# Design review: a nanobody against an ArsR-type helix-turn-helix protein

The target is an HTH arsR-type domain-containing protein from Alphaproteobacteria, and the sequence used may be one domain of it. The site is mostly helical, with adjoining strands, and mixes small nonpolar patches with polar side chains and several arginines.

Target sequence: MDAEELLGRAQDASNLMKALAHEGRLMILCHLSSGEKSVTELENLLESRQAAVSQQLARLRLEGLVSARRDGKAIYYTLSDPRARRLVEVIYDMFCNSERR

Starting nanobody (VHH): QVQLVESGGGLVQAGGSLRLSCAASGFISSDSASGWYRQAPGKQRELVAAIDSDGDTKYADFVEGRFTISRGNAKNTVYLQMNSLSVEDTAVYYCATVNPYIADTTTDYWGQGTQVTVSS

The predicted pose of the binder on its target:
């Protein structure tokens, strides 16, 4: 792997970490790792103001981490980046593993 | 349905500046996020800058403080002020806007693009 390729991979990883460097966005991604959810479901799970959750979803979509599909009148969000899913799983294991209370 | 039109591109000498504009026609949700992407020939499209509905911004590392994303008064226009341009900034620049209450479609995200060419 040459220096130009290594730099490109480091930049990609840095961008992913920056996208997750927000408590609300991280929690949204954690919930989506278990399956798709509507905006309303995410708002209930996070007990957040509606605008805050929808704002974070718009940003996550713009950054390519989630996607949205219509099913009838409902809009459902899913994780669209497998690296984001894996990173969220690692973070959960490091911080929420019951063995380390 | 929202249509996005980019403008402000062109040919500029290295070290120069350009101001890109993105005008949206149609309804823009108050929860929307907007951004600028670029794509050079043979490369993947990459995020340059983003701004959310609260005005919180994000920049790609390669921007290095040279660009500023901003939004117009009515939130129907998004700007990218590009300073200290170099040949590496040569690309087609695309505006994108995301409404969190509408499903993904490729045409709802992107304008046609505006060419920026930086000569040495």
């Amino acid at each position: 792997m040459d220096a130009e390729e290594l730099l490109g991979r480091a930049q990609d990883a840095s961008n992913l970490m920056k996208a997750l460097a927000h408590e609300g966005r991280l929690m949204i991604l954690c919930h989506l790792s278990s399956g798709e959810k509507s905006v309303t479901e995410l708002e209930n799970l996070l007990e957040s103001r509606q605008a805050a959750v929808s704002q974070q979803l718009a940003r996550l979509r713009l950054e390519g981490l989630v996607s949205a599909r219509r099913d009838g009148k409902a809009i459902y969000y899913t994780l669209s980046d497998p690296r984001a899913r894996r990173l969220v799983e690692v973070i959960y294991d490091m911080f929420c593993n019951s063995e380390r209370r | 349905q929202v249509q996005l039109v980019e403008s402000g591109g062109g040919l500029v000498q290295a070290g120069g500046s350009l101001r890109l504009s993105c005008a949206a026609s149609g309804f823009i949700s108050s929860d929307s996020a907007s951004g600028w992407y670029r794509q050079a020939p043979g490369k993947q499209r990459e995020l340059v800058a983003a701004i959310d509905s609260d005005g919180d911004t994000k920049y790609a590392d390669f921007v290095e403080g040279r660009f500023t994303i901003s939004r117009g008064n009515a939130k129907n226009t998004v700007y990218l002020q590009m300073n200290s341009l170099s040949v590496e900034d040569t690309a087609v620049y695309y505006c994108a806007t995301v409404n969190p209450y509408i499903a993904d479609t490729t045409t709802d995200y992107w304008g046609q693009g505006t060419q920026v060419t930086v000569s040495s």

Residues are numbered sequentially along each chain, not by an antibody scheme. Every structure and every effect on binding described here comes from a model's assessment of the interface, not from measurement. Each round applies two mutations to the running best, initially the starting nanobody.

## Round 1: Ile102Gly and Ala103Pro

With these CDR3 mutations, predicted affinity falls. Ile102 normally hydrogen-bonds through its backbone to target Arg61, and Ala103 rests against target Arg69 and Arg70. The variant cannot be placed reliably. Flexible glycine beside constrained proline may change the backbone shape those contacts need.

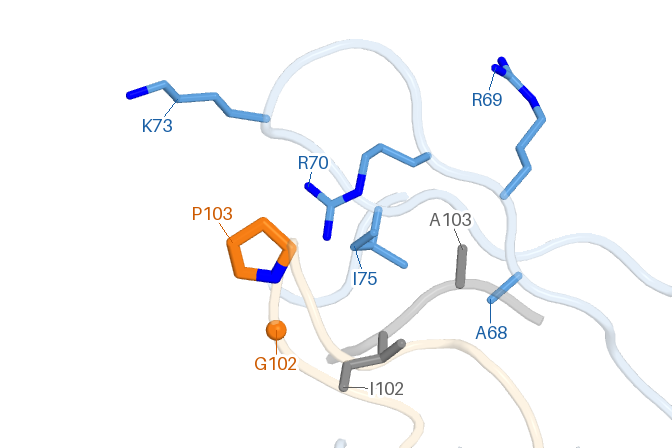
Ile102Gly and Ala103Pro overlaid on the earlier pose near target Arg69 and Arg70, with old side chains gray, new ones orange and target residues blue. Throughout, dashed lines are the polar contacts of just the one model drawn; the text goes by what most predictions agree on, which may be fewer bonds.

## Round 2: Asp52Arg and Ile102Asn

Predicted affinity falls sharply with this pair. Asp52 in CDR2 only grazes target Arg59, while Ile102 contacts target Arg61 through its backbone. No dependable binding mode emerges afterward. Arginine could repel target Arg59, and polar asparagine could unsettle CDR3, but their effects cannot be separated.

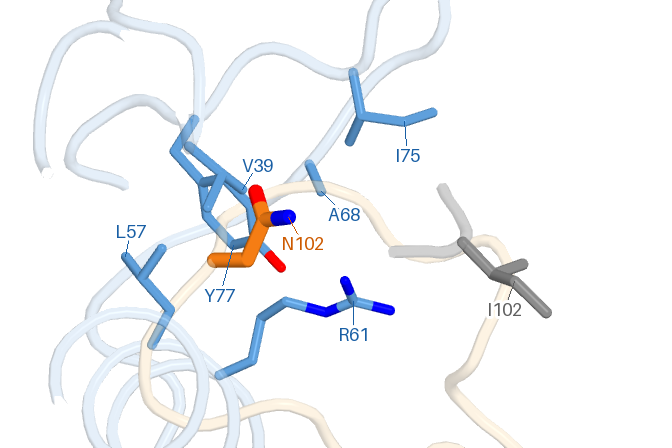
Ile102Asn overlaid on the earlier pose near target Leu57, Arg61, Ile75 and Tyr77.

## Round 3: Ala33Val and Val98Tyr

Enlarging both residues brings a large fall in predicted affinity. Ala33 in CDR1 lies against target Ala58, and Val98 in CDR3 fits against target Ala58, Arg61 and Leu62. The variant's position is uncertain; this snug patch may lack room for the combined bulk.

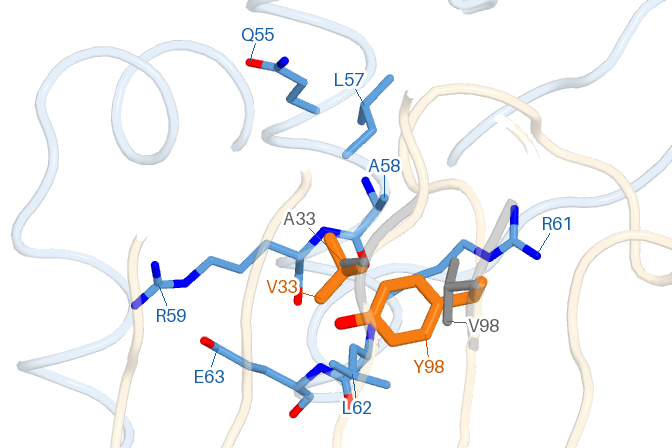
Ala33Val and Val98Tyr overlaid on the earlier pose beside target Ala58, Arg61 and Leu62.

## Round 4: Ser32Arg and Ser34Ala

These CDR1 mutations lower predicted affinity steeply. Ser32 only brushes target Ala58, as Ser34 does target Leu62, and the variant has no convincing placement. Such marginal contacts do not explain the loss, though the serines might support the loop's shape.

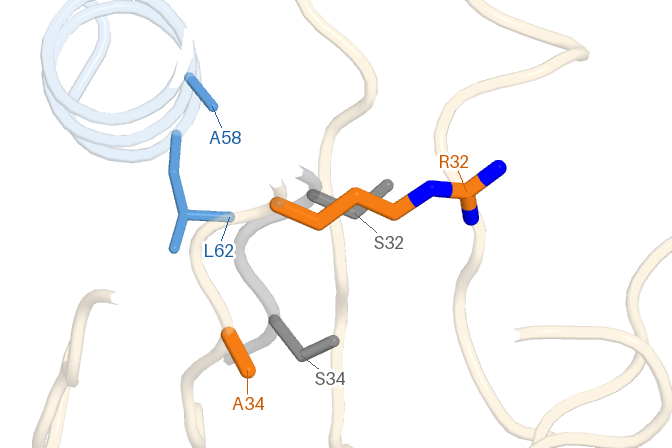
Ser32Arg and Ser34Ala with target Ala58 and Leu62.

## Round 5: Pro100Gln and Asp104Trp

Predicted affinity falls far below the running best with this CDR3 pair. Pro100 sits against target Ser54 and Ala58, and its backbone hydrogen-bonds to target Tyr77. Asp104 pairs backbone to backbone with target Ala68, in a strand. The model cannot settle on a pose afterward, perhaps because the loop loses proline's rigidity while gaining a bulky tryptophan.

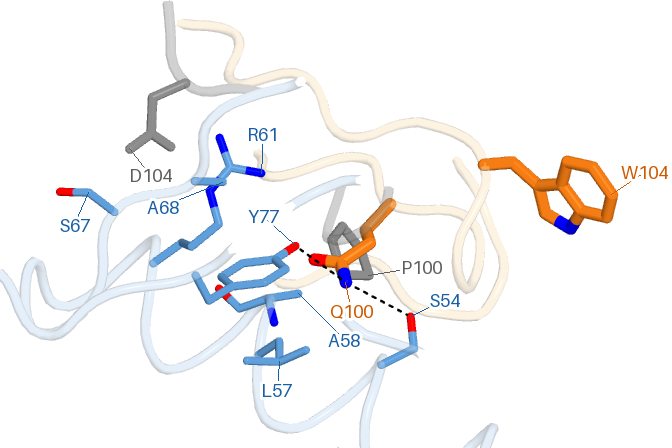
Pro100Gln and Asp104Trp with target Ser54, Ala58, Ala68 and Tyr77.

## Round 6: Pro100Thr and Asp104Thr

Threonine at both positions also makes predicted affinity fall sharply. The same helix and strand contacts are at stake, and placement is again unreliable. Since threonine is small, bulk alone is an unlikely explanation for both rounds. The proline ring, the aspartate or both appear to matter.

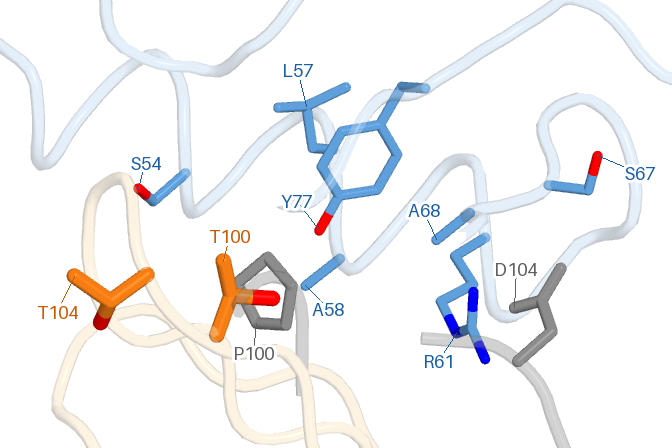
Pro100Thr and Asp104Thr with target Ser54, Arg61, Ala68 and Tyr77.

## Round 7: Asp31Ser and Asp54Tyr

Replacing these aspartates leaves predicted affinity about level, so the starting design stays. In CDR1, Ser31 reproduces the aspartate's hydrogen bond and packing with target Ser54. In CDR2, Tyr54 trades a hydrogen bond to target Gln55 for packing against it, and binder Asp104 gains contact with target Arg61. Neither removed charge seems essential.

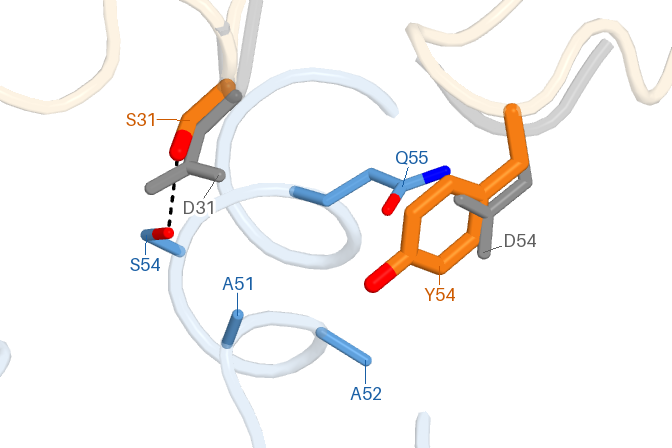
Asp31Ser and Asp54Tyr with target Ser54 and Gln55.

## Round 8: Ser32Ile and Ser34Ile

Predicted affinity falls when both serines become isoleucine. Their faint contacts with target Ala58 and Leu62 give way to an uncertain pose. As in round 4, the contacts explain little, but both results fit a structural role for at least one serine.

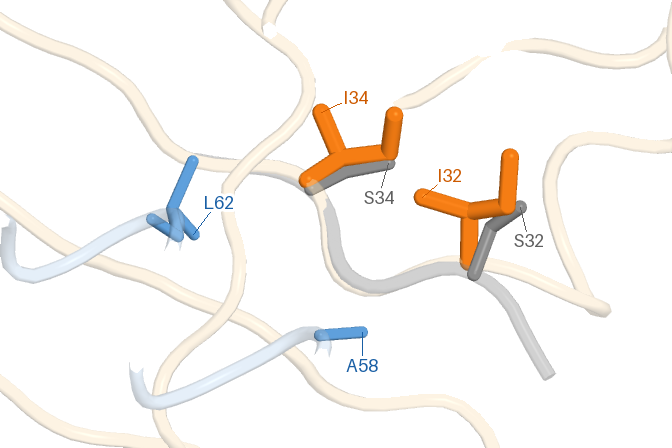
Ser32Ile and Ser34Ile overlaid on the earlier pose near target Ala58 and Leu62.

## Round 9: Asp31Ile and Gly35Val

This CDR1 pair lowers predicted affinity. Asp31 hydrogen-bonds to target Ser54, and Gly35 scarcely reaches target Leu62; the variant has no trustworthy pose. Isoleucine's side chain cannot make that bond, and either branched residue might crowd its surroundings.

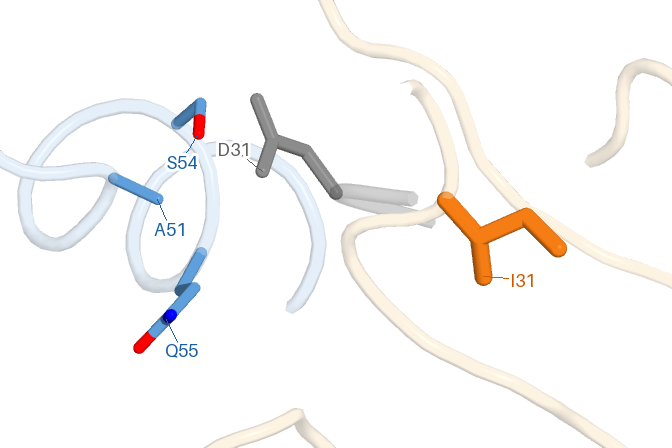
Asp31Ile with target Ala51, Ser54 and Gln55.

## Round 10: Asp52Thr and Lys58Asn

Predicted affinity rises with these CDR2 mutations, and both enter the running best. Thr52 packs against target Arg59, which the aspartate hardly reached. Asn58 also meets that arginine, and replaces the lysine's salt bridge to target Glu63 with a hydrogen bond. Removing a positive charge near the arginine may allow a closer fit, although neither mutation is isolated.

Elsewhere, binder Ala33 gains contact with target Leu62, and framework Leu47 with target Glu63. Binder Asp54 and Tyr101 lose hydrogen bonds to target Gln55 and Ser54, respectively.

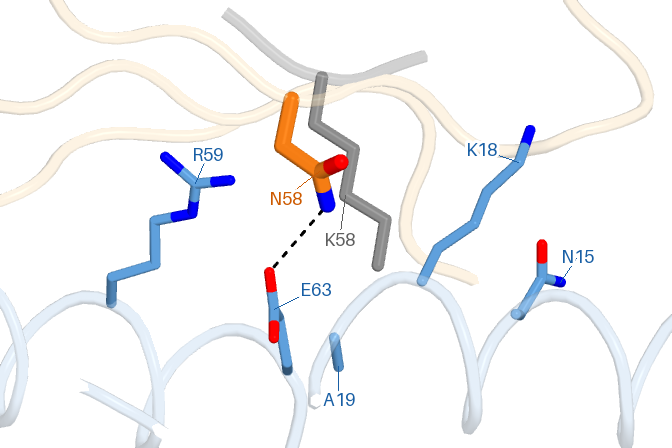
Lys58Asn with target Lys18, Arg59 and Glu63.

## Round 11: Ala33Val and Ser53Gly

A steep fall in predicted affinity follows these mutations. In the running best, Ala33 nestles against target Ala58 and Leu62, and Ser53 in CDR2 hydrogen-bonds to target Gln55. The variant cannot be positioned with confidence. Glycine removes the hydroxyl and may loosen CDR2 just as valine adds bulk nearby.

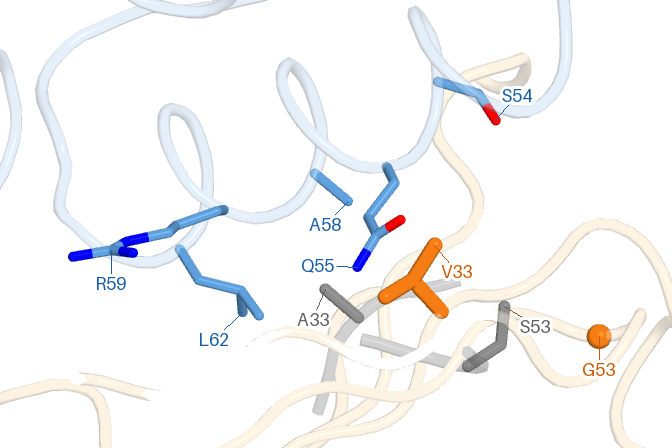
Ala33Val and Ser53Gly with target Gln55, Ala58 and Leu62.

## Round 12: Asp31Pro and Asn58Val

Predicted affinity is essentially unchanged, and neither mutation is kept. Pro31 gives up the aspartate's contacts with target Ser54. Val58 still lies against target Arg59 but loses the bond to target Glu63. Binder Tyr101 gains a hydrogen bond to target Glu43, while binder Ala33, Asp61 and Asn99 lose contacts. The hydrogen bonds at both mutated positions look dispensable, which weakens bond loss as an explanation for round 9.

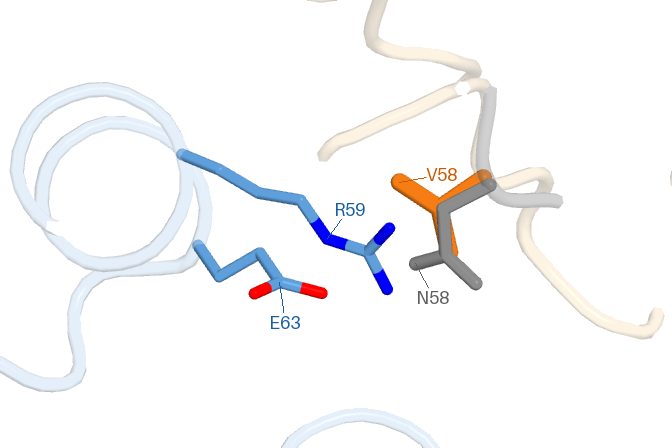
Asn58Val with target Arg59 and Glu63.

## Round 13: Asp54Ser and Asn99Ser

With serine at both positions, predicted affinity falls heavily. Binder Asp54 packs against target Gln55, and the Asn99 backbone in CDR3 hydrogen-bonds to target Arg61. No reliable pose remains. Serine could keep a backbone bond, so the contacts leave the size of the loss unexplained; the asparagine may help shape CDR3.

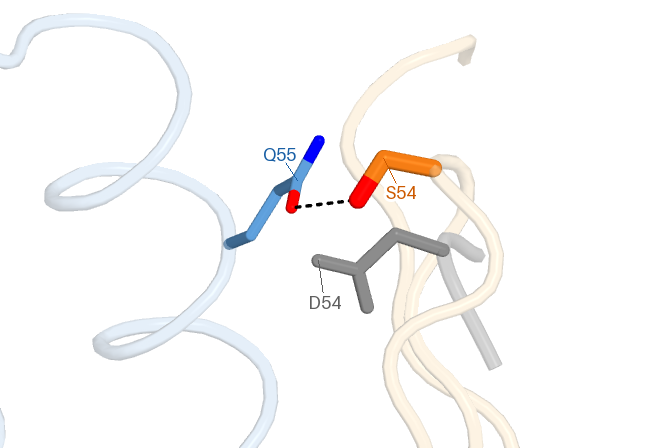
Asp54Ser with target Gln55.

## Round 14: Ala33Val and Tyr59Asn

Predicted affinity holds about steady, and the pair is not adopted. Val33 keeps alanine's contacts with target Ala58 and Leu62 and also reaches target Gln55. In CDR2, Tyr59 only skims target Lys18, and Asn59 makes no lasting contact. Binder Asp54, Asp56 and Asn58 lose interactions, possibly offsetting the added packing. Valine can evidently fit at position 33, so the losses in rounds 3 and 11 probably involve its partner mutations.

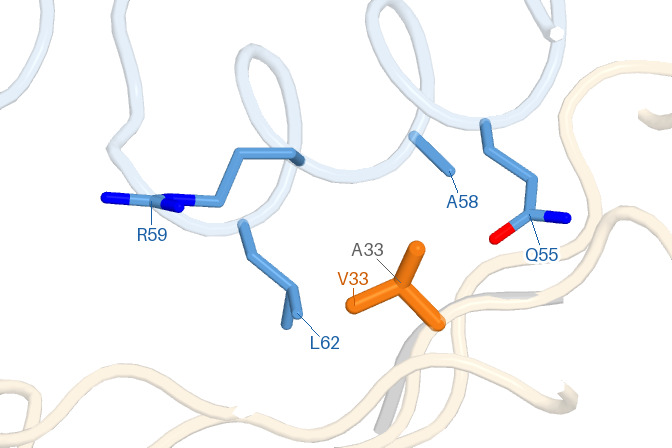
Ala33Val with target Gln55, Ala58, Arg59 and Leu62.

## Round 15: Ala33Val and Ser53Ile

This combination makes predicted affinity fall. Val33 touches target Gln55 and Ala58 but misses Leu62, and Ile53 loses serine's hydrogen bond to target Gln55. The nanobody shifts, gaining framework contacts while Asp31 leaves target Ser54 and framework Tyr37 loses its bond to the target Leu62 backbone. Together, rounds 11, 14 and 15 suggest that Ser53 helps hold the binder in register.

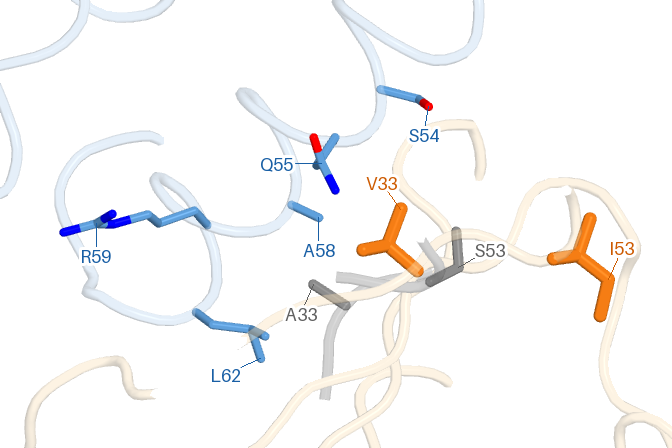
Ala33Val and Ser53Ile with target Gln55, Ala58 and Leu62.

## Round 16: Thr52Asp and Ile102Val

These mutations barely move predicted affinity, so the running best stands. Asp52 loses threonine's packing against target Arg59, while Val102 preserves the backbone bond to target Arg61. Binder Asp54 and Tyr101 regain the hydrogen bonds lost in round 10. Valine appears an adequate substitute for isoleucine, and the reversion hints that Thr52 is not the main source of that round's gain, unless Val102 compensates.

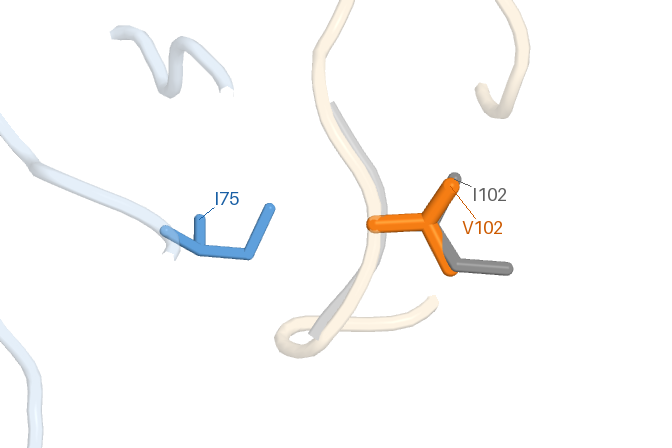
Ile102Val with target Ile75.

## Round 17: Thr105Asp and Asp108Pro

Predicted affinity rises with this CDR3 pair, and both mutations are carried forward. Neither position contacts the target consistently, before or after. Elsewhere, binder Asp31 gains packing against target Ala51 and Gln55, and binder Ala50 against target Arg59, while binder Asp31, Asp56 and Asn58 lose polar interactions. The benefit is presumably indirect, perhaps from proline restricting the loop or from the relocated negative charge.

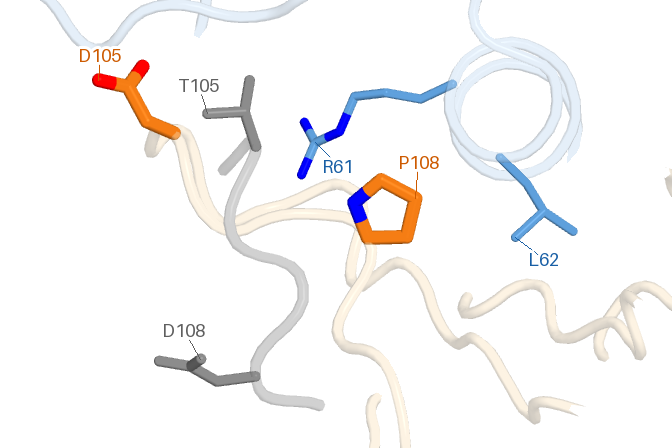
Thr105Asp and Asp108Pro with target Arg61 and Leu62, the old binder overlaid on the new pose.

## Round 18: Tyr101His and Ala103Glu

Predicted affinity stays much the same, and this CDR3 pair is left behind. His101 loses tyrosine's hydrogen bonds and packing with target Gln50 and Ser54. Glu103 retains alanine's packing against target Arg69 and Arg70, adding a salt bridge to the latter and a backbone bond to target Arg61. Binder Asp56 and Asp104 also gain salt bridges. Better charge pairing may balance the lost tyrosine contacts.

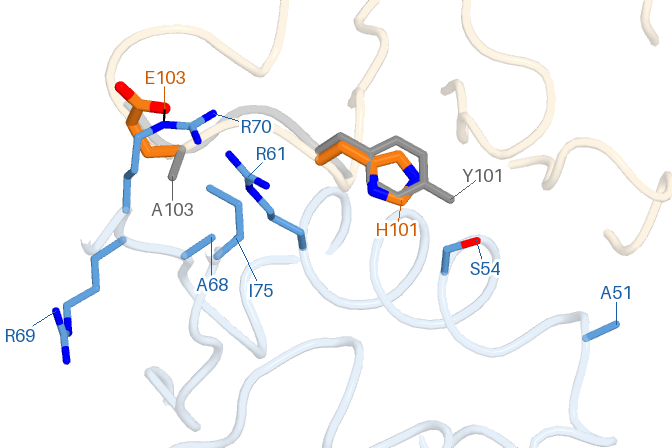
Tyr101His and Ala103Glu with target Ser54, Arg61, Arg69 and Arg70.

## Round 19: Asn99Asp and Thr106Arg

These CDR3 mutations raise predicted affinity and join the running best. Asn99 by now only grazes target Arg61, whereas Asp99 restores the backbone hydrogen bond. Thr106 has no stable contact, and Arg106 lies near target Arg70, a like-charge pairing that does not explain a gain.

Binder Asp56 and Asp104 form salt bridges with target Arg59 and Arg61, respectively, and binder Asn58 again bonds to target Glu63, while binder Ala50 and Ala103 lose some packing. Aspartate may suit this basic surface, but neither mutation can be credited alone.

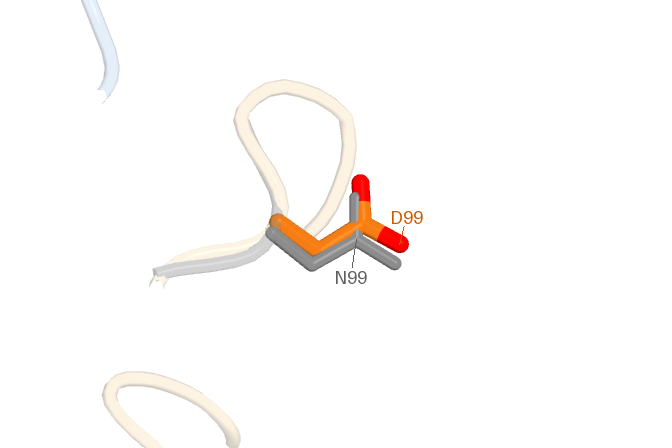
Asn99Asp, with no target residue close enough to be drawn.

## The overall best design

The round 19 design is the overall best, carrying Asp52Thr, Lys58Asn, Asn99Asp, Thr105Asp, Thr106Arg and Asp108Pro. Its predicted affinity is far above that of the start, and its interface is modelled with moderate confidence.

Final sequence: QVQLVESGGGLVQAGGSLRLSCAASGFISSDSASGWYRQAPGKQRELVAAITSDGDTNYADFVEGRFTISRGNAKNTVYLQMNSLSVEDTAVYYCATVDPYIADDRTPYWGQGTQVTVSS

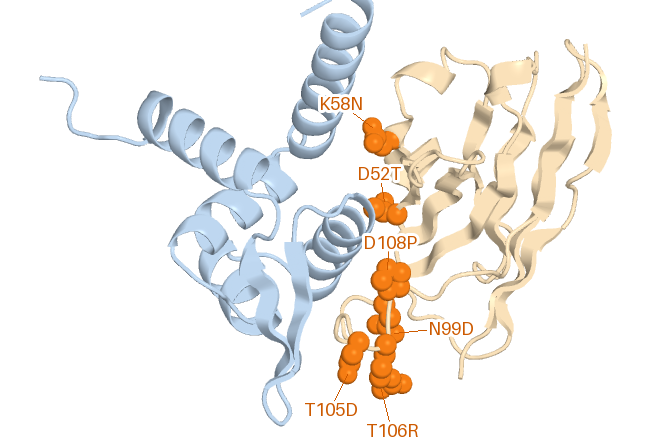
The final complex, with the target pale blue, the binder pale orange and side chains that differ from the start as orange spheres.

## What this target wants from a binder

Because mutations come in pairs, preferences at single positions are inferences. Over target Ala58 and Leu62, the predictions favor compact nonpolar binder residues: alanine or possibly valine at 33, Val98 and Pro100, supported by framework Tyr37.

In CDR2, they favor Ser53 as a hydrogen-bond partner for target Gln55. Around target Arg59, modest neutral side chains at binder positions 52 and 58 provide packing, while Asp56 supplies the opposite charge.

In CDR3, they favor a backbone that can bond to target Arg61, Ala68 and Tyr77. The best version has aspartate at 99 and 104, Tyr101 reaching target Gln50 and Ser54, and a branched nonpolar residue at 102. Asp105 and Pro108 are worth keeping together despite their lack of direct contact.

The predictions disfavor pairs that put an aromatic ring at binder position 98, remove Ser53, replace both Ser32 and Ser34 or both Pro100 and Asp104, or put glycine or asparagine at 102. They also argue against Asp31Ile with Gly35Val, and Asp54Ser with Asn99Ser. Extra salt bridges do not always raise predicted affinity; close fit and loop shape appear to matter at least as much.